User: Which surface of the target does this nanobody cover? The target is a probable bacterial molybdenum cofactor guanylyltransferase.

Target: MESISVFILIGGRNKRFGSAKWGAKINTHTVIERILRTCVIFDKIFLIGKKQPNDLIHLPFLKDMLEINAPINGLYTALEKTTTDWILLLSCDLPLISKDILLELMNNIHKSKNIIIPKVNGRLQPTCALYNRKLKNYCFKQIKNQELSLTKFVMNHDSHYIDFSIQSETFLNMNTKNDLRAAKKILSSKMSSK

Starting nanobody: QVQLQESGGGLVQAGGSLRLSCAGSGRTSSLFLMAWFRQAPGKEREFVSSILIKSGTTVYRDSVKGRFTIARDNAANAVYLQMNSLKPEDTAVYYCAARDAITFKTYWGQGTQVTVSS

Predicted structure:
Amino acid sequence: MESISVFILIGGRNKRFGSAKWGAKINTHTVIERILRTCVIFDKIFLIGKKQPNDLIHLPFLKDMLEINAPINGLYTALEKTTTDWILLLSCDLPLISKDILLELMNNIHKSKNIIIPKVNGRLQPTCALYNRKLKNYCFKQIKNQELSLTKFVMNHDSHYIDFSIQSETFLNMNTKNDLRAAKKILSSKMSSK
Amino acid sequence: QVQLQESGGGLVQAGGSLRLSCAGSGRTSSLFLMAWFRQAPGKEREFVSSILIKSGTTVYRDSVKGRFTIARDNAANAVYLQMNSLKPEDTAVYYCAARDAITFKTYWGQGTQVTVSS
Repeated sequence: MESISVFILIGGRNKRFGSAKWGAKINTHTVIERILRTCVIFDKIFLIGKKQPNDLIHLPFLKDMLEINAPINGLYTALEKTTTDWILLLSCDLPLISKDILLELMNNIHKSKNIIIPKVNGRLQPTCALYNRKLKNYCFKQIKNQELSLTKFVMNHDSHYIDFSIQSETFLNMNTKNDLRAAKKILSSKMSSK
Repeated sequence: QVQLQESGGGLVQAGGSLRLSCAGSGRTSSLFLMAWFRQAPGKEREFVSSILIKSGTTVYRDSVKGRFTIARDNAANAVYLQMNSLKPEDTAVYYCAARDAITFKTYWGQGTQVTVSS
């Protein structure tokens, strides 16, 4: 069975949300607690960010290795630090991600593909995706060329896309307090994905 | 549902060593993290070290790095804290903690006293 290291990005665009997204509560649990629960099936779990929050001091943490402010820094850091051939990159912007989604990604690991990534209503989800560690030097080269788009990185490499449009609510992107309310409504109105 | 039993505390001279243990009982199969915290008189409880149960990945407070080692014993369902090169400022009640992966409830032991004399 493939051994997976999970890297959870805890930084991001906090200005519009008004506070750290990882600490926002959805019912009885914070966003980070929900994501950690989903990830306990994996072997290794790390947080990645600019500075370790005091409230999360007890969890493994990696500081972004490069002096840039983009999620691709987190991908590079994960690929550099991983001890497993495959890594899962996750964002706290996706508070409703389920175990079933993550298991489906794992079930699609191929010898011939280096990225396994959801596509939801035509949009790639690069911060909910599996990356092979052999991509490290390509990731660094793209950053050196000042191309910081994870979507472009995915499109430039052999990627396996999985259509999750039926589960689009699971991929709710939380950027605002209205999105937090939408997340709460989704959880209260029906069962989570199987 | 989970009970934590600490042992191994005591009095030791500066520069000495102690090994704390924490045995978990009850519904321990869903625990994902165990940790040690400590509290000195008149101070707030502070994090010392933690270990992720499945992977064995460890975290240490900076002031104990290189001196303390947290380790897990799967055969005994126990977590240990090996404390070397002890200093008087390490004097505190040491608490074992564990966090459940399903409920995210934190369980605490009753604590064990560590006293380091100069």

Reply: It covers a helix bearing E33, L36, R37 and V40, nearby H29, a loop and strand from I41 to F46, and a loop from I57 to P60. The nanobody's CDR3 and CDR1 meet the helix, its CDR2 lies along the strand and loops, and its framework F47 rests against target I57 and H58. Positions are numbered sequentially along each chain, without an antibody numbering scheme. All structures and binding changes here are computed, and none is confirmed by measurement.

User: Is there any predicted binding benefit from the first trial, S50N/K54N/A101W/F104E?

Reply: None; it is predicted to be a large liability. In the starting design, S50 and K54 hydrogen-bond to the target backbone, K54 forms a salt bridge with target D43, A101 touches V40, and F104 lies against the helix. The variant has no reliable pose. Lost charge pairing, crowding by tryptophan or an acid near target E33 could each contribute, but this trial cannot separate them.

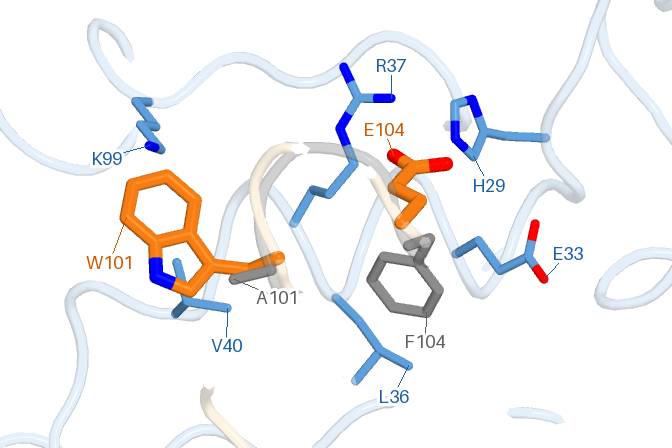
F104E and A101W laid onto the earlier pose, with old side chains gray, new ones orange and target residues, including E33, L36, R37 and V40, blue. Throughout, dashed lines are the polar contacts of just the one model drawn; only those that persist from model to model count as bonds in the text.

User: Does T57S cost us anything in predicted binding?

Reply: Yes, a great deal. T57 in CDR2 sits against target F46 and P60, and with serine the complex can no longer be modelled confidently. Serine keeps the hydroxyl but lacks the methyl group, which suggests that this small nonpolar contact matters.

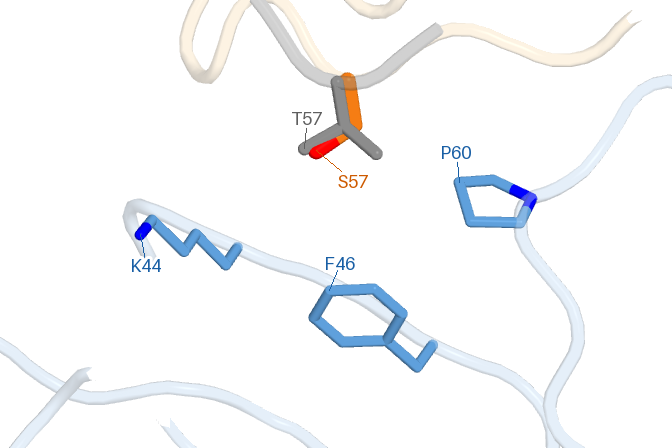
T57S beside target K44, F46 and P60.

User: Would L33P/S50A/L52V/F104P be preferred over the starting design?

Reply: No, the starting design is predicted to bind far better. Its L33 grazes target H58 and L59, S50 bonds to the H58 backbone, L52 covers P60, and F104 meets the helix. No dependable pose emerges for the variant. The prolines may distort their loops while alanine and valine shorten contacting side chains, though no single mutation can be blamed.

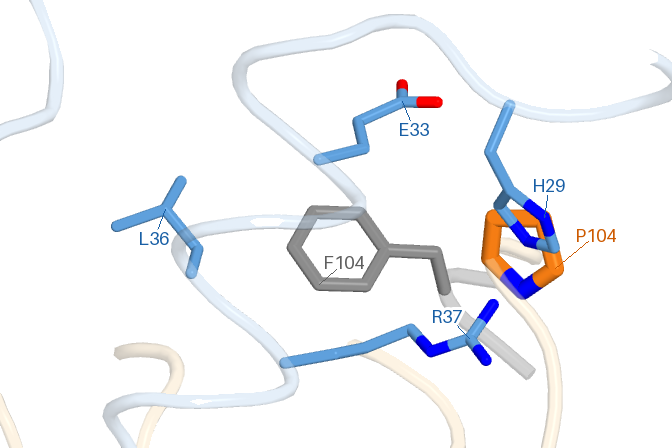
F104P laid onto the earlier pose, with target H29, E33, L36 and R37.

User: Good or bad for binding: T103E?

Reply: Good, by prediction, so it becomes the working design. This CDR3 position keeps its backbone hydrogen bond to target H29. Elsewhere, binder F32 gains contact with I45 and the I102 backbone bonds to R37, while K54 and S55 lose their links to D43, including the salt bridge. Glutamate may suit the positive charge of nearby R37, but no salt bridge appears there, so the cause is uncertain.

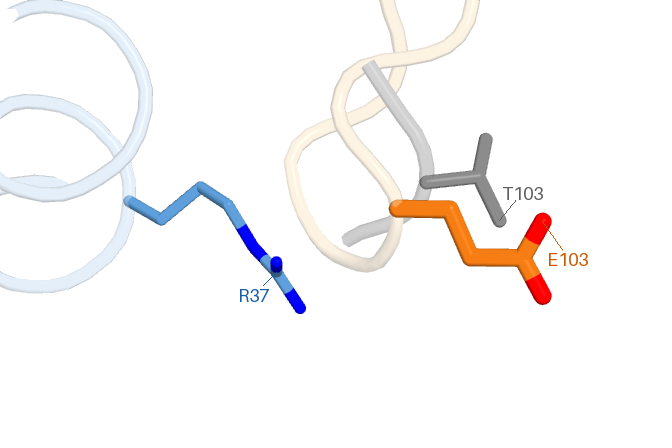
T103E near target R37.

User: With I102E added, does the nanobody still hold onto the target as well?

Reply: Yes, about as well in the prediction, and the working design keeps I102. Both residues bond to target R37 through their backbone, which probably explains why such different side chains are tolerated at this CDR3 position.

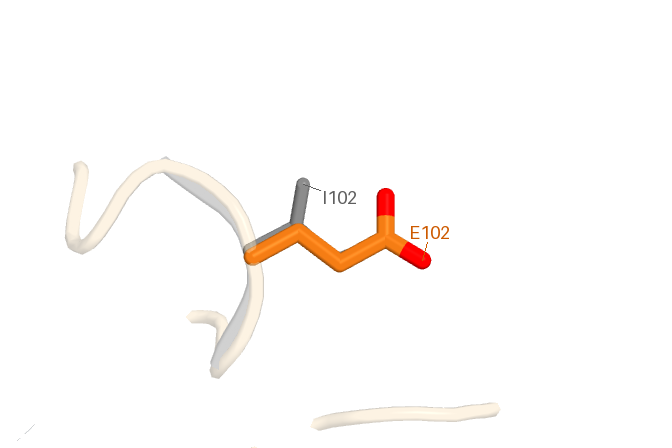
I102E, with no target residue close enough to be drawn.

User: Any binding benefit from L52M?

Reply: Yes, a predicted benefit, and M52 is carried forward. Like leucine, methionine lies against target P60, and binder K54 regains contact with D43. The longer, flexible side chain may fit this nonpolar spot more comfortably, although it contacts no new target residue.

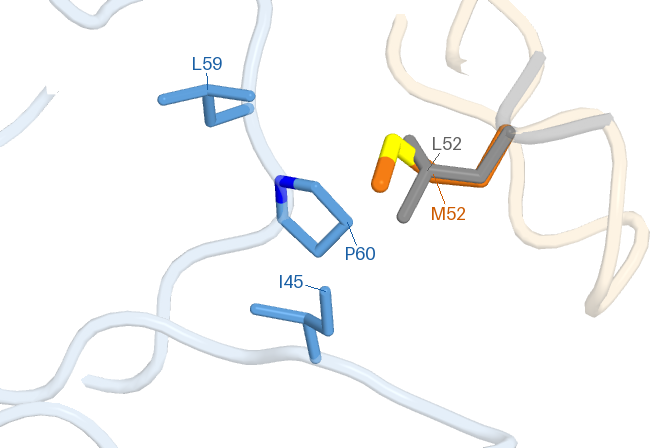
L52M with target I45, L59 and P60.

User: Does F104L cost us anything?

Reply: Yes, predicted binding falls sharply. In the working design, F104 in CDR3 spans target E33, L36 and R37. Leucine keeps E33 and R37 and touches H29, but loses L36. Meanwhile, the contact with target I45 passes from binder F32 to M52. A broad aromatic ring seems to cover this helix face better than a smaller branched chain.

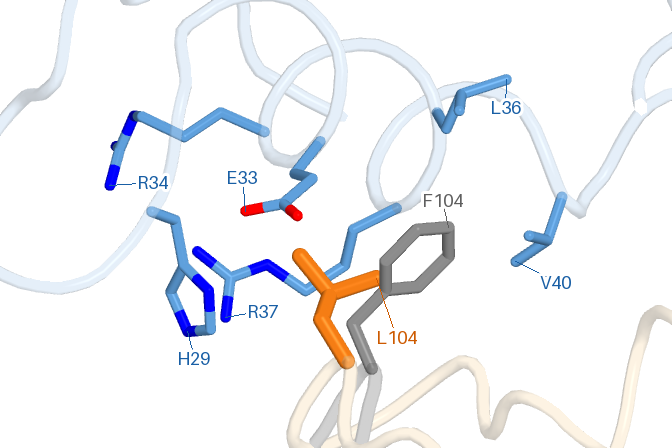
F104L with target H29, E33, R34, L36, R37 and V40.

User: Would the F32V variant be preferred over the working design?

Reply: No, the working design is expected to bind much better. F32 in CDR1 reaches target L36, V40 and I45, a hydrophobic patch between helix and strand. The valine variant has no trustworthy pose, plausibly because valine is too short to span that patch.

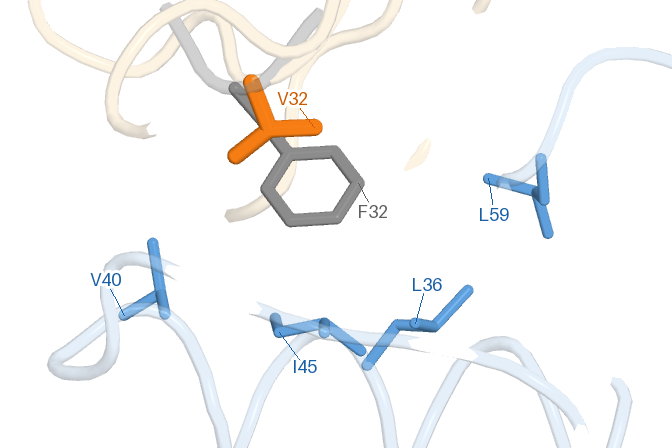
F32V with target L36, V40, I45 and L59.

User: Good or bad for binding: M52H?

Reply: Bad, by a wide predicted margin. M52 rests on target P60, whereas the histidine variant cannot be placed with confidence. Since leucine and methionine are both accommodated, a rigid polar ring is probably a poor match for this nonpolar site.

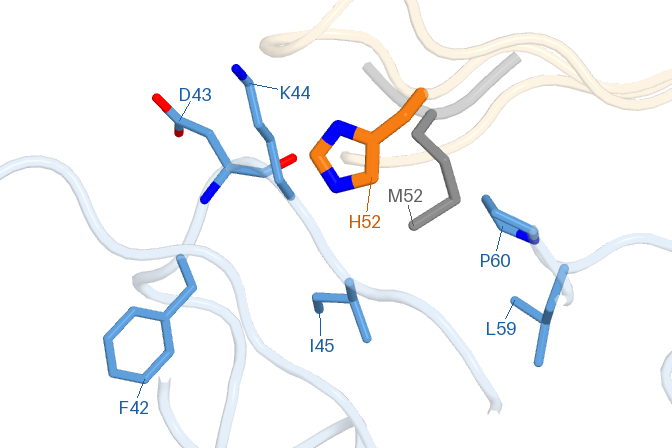
M52H with target residues including I45, L59 and P60.

User: Does the E103G variant still hold on as well as before?

Reply: No, it is predicted to hold on far less well. The E103 backbone bonds to target H29, while glycine only brushes that residue. Threonine also made this bond, so glycine's flexibility may be loosening CDR3, beyond any effect of removing the charge.

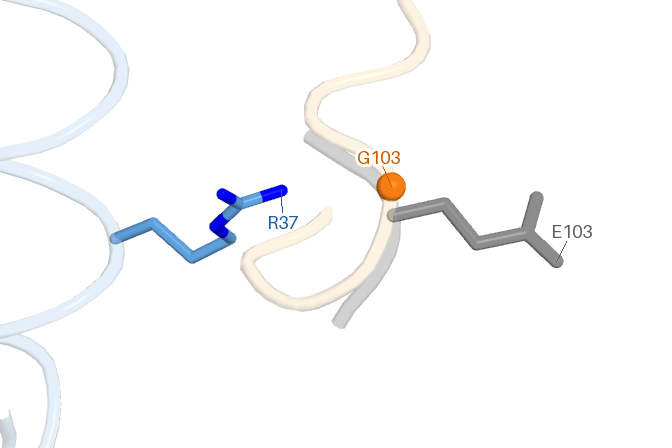
E103G near target R37.

User: Any binding benefit from A101P?

Reply: No benefit and no harm are predicted, so A101 stays. Proline touches target V40 just as alanine does. Around it, binder I102 gains V40 and F104 trades L36 for H29, while F32 loses V40 and E103 loses its bond to H29. These shifts appear to cancel out.

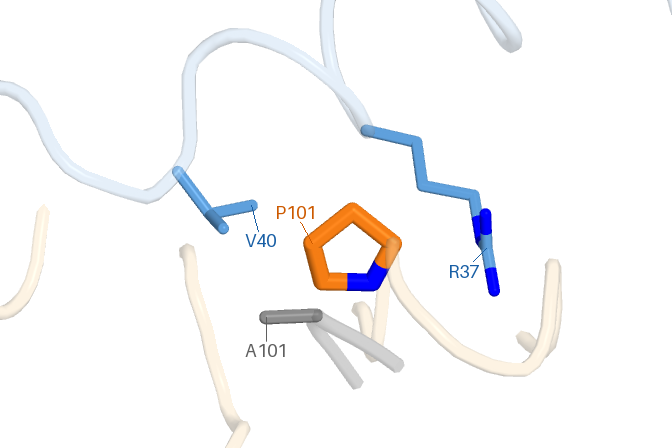
A101P with target R37 and V40.

User: Does R99V cost us anything?

Reply: No, predicted binding holds about level, and the working design is unchanged. R99 in CDR3 forms a salt bridge with target E33, while valine makes no lasting contact. Binder F104 picks up V40 as A101 loses it, and V59 loses target L59. The salt bridge seems to contribute little, as is common for charge pairs exposed to water.

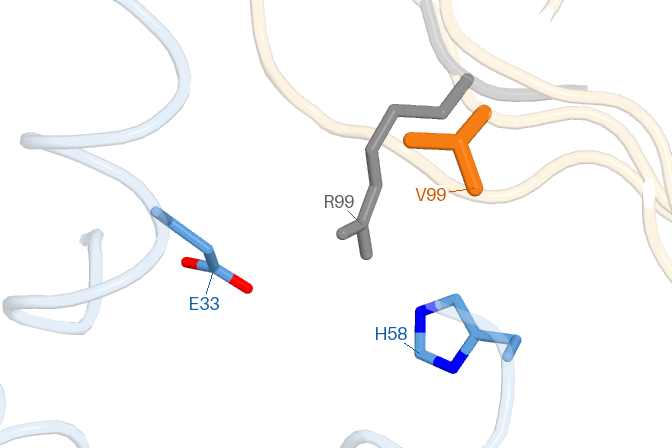
R99V with target E33 and H58.

User: Would the S55Q variant be preferred over the working design?

Reply: Yes, it is predicted to bind better, and Q55 is kept. Serine at this CDR2 position touches only target K44. Glutamine hydrogen-bonds to the backbone of V40 and F42, lies along D43, K44 and I45, and bonds to K44 through its own backbone. Binder A101 also gains a backbone bond to R37, though F32 loses V40 and I45, and K54 loses F42. The longer neutral amide probably reaches backbone groups that serine cannot.

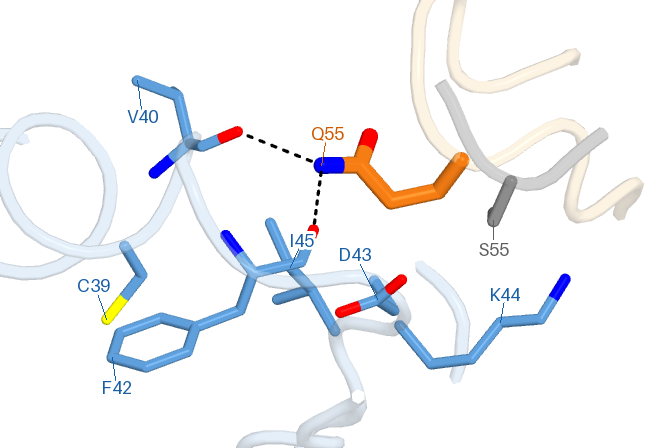
S55Q with target C39, V40, F42, D43, K44 and I45.

User: Good or bad for binding: Q55R?

Reply: Very bad, according to the prediction. Glutamine's network along target V40 to I45 gives way to a complex with no settled pose. Arginine can donate hydrogen bonds too, but it may be too long for the site, and its charge may be unwelcome beside target K44.

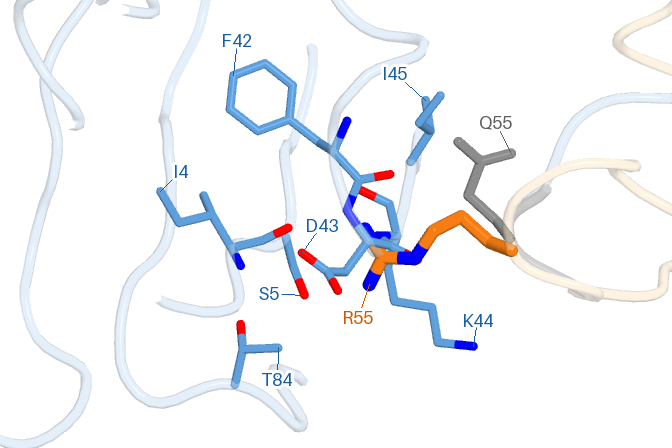
Q55R laid onto the earlier pose, with target residues including F42, D43, K44 and I45.

User: Does the L31I/R99Y/A101I/E103T variant still hold on as well as the working design?

Reply: Yes, and even better by prediction, so these mutations are carried forward together. I101 keeps alanine's backbone bond to target R37 and adds contact with L36, R37 and V40. Y99 lies against H58, where arginine was by now making a hydrogen bond. Position 31 has no steady contact before or after, and position 103 only skims H29 with either residue. Binder K54 gains a bond to the V40 backbone. Fuller coverage of the helix and H58 is a plausible explanation, but no mutation is tested alone.

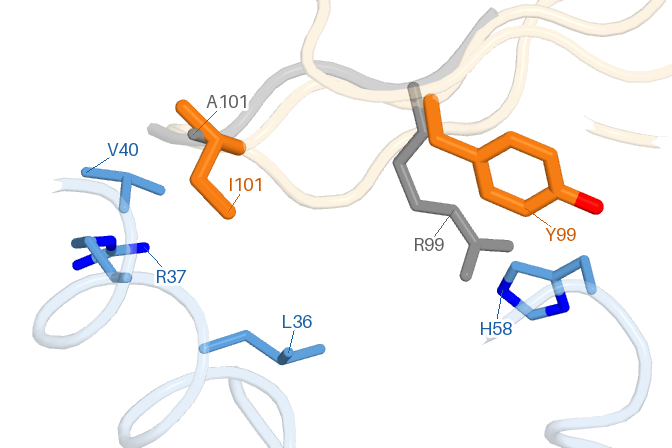
A101I and R99Y with target L36, R37, V40 and H58.

User: Which design is best overall?

Reply: That last variant, which has a confidently modelled interface and is predicted to bind far better than the start. It carries L31I/L52M/S55Q/R99Y/A101I, with position 103 back to threonine.

Final nanobody: QVQLQESGGGLVQAGGSLRLSCAGSGRTSSIFLMAWFRQAPGKEREFVSSIMIKQGTTVYRDSVKGRFTIARDNAANAVYLQMNSLKPEDTAVYYCAAYDIITFKTYWGQGTQVTVSS

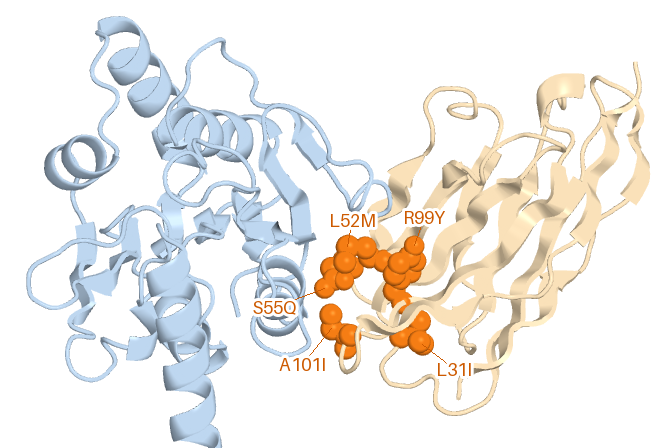
The final complex, with the target pale blue, the binder pale orange and side chains that differ from the start as orange spheres.

User: What does this target want from a binder?

Reply: The predictions favor nonpolar coverage combined with hydrogen bonds to the target backbone. On the helix, they favor aromatic F104, accompanied by I101 against L36, R37 and V40. Along the strand, they favor neutral Q55, and around P60, flexible M52 and methyl-bearing T57. Target H58 is met by binder L33, F47, S50 and Y99, although their individual contributions, like that of I101, are untested.

The salt bridges to target D43 and E33 appear dispensable, and position 102 tolerates either isoleucine or glutamate. The predictions argue against shrinking F104 or T57, and against histidine at 52, arginine at 55 or glycine at 103. They also favor keeping F32, although it makes no steady contact in the final model and was tested only in an earlier design.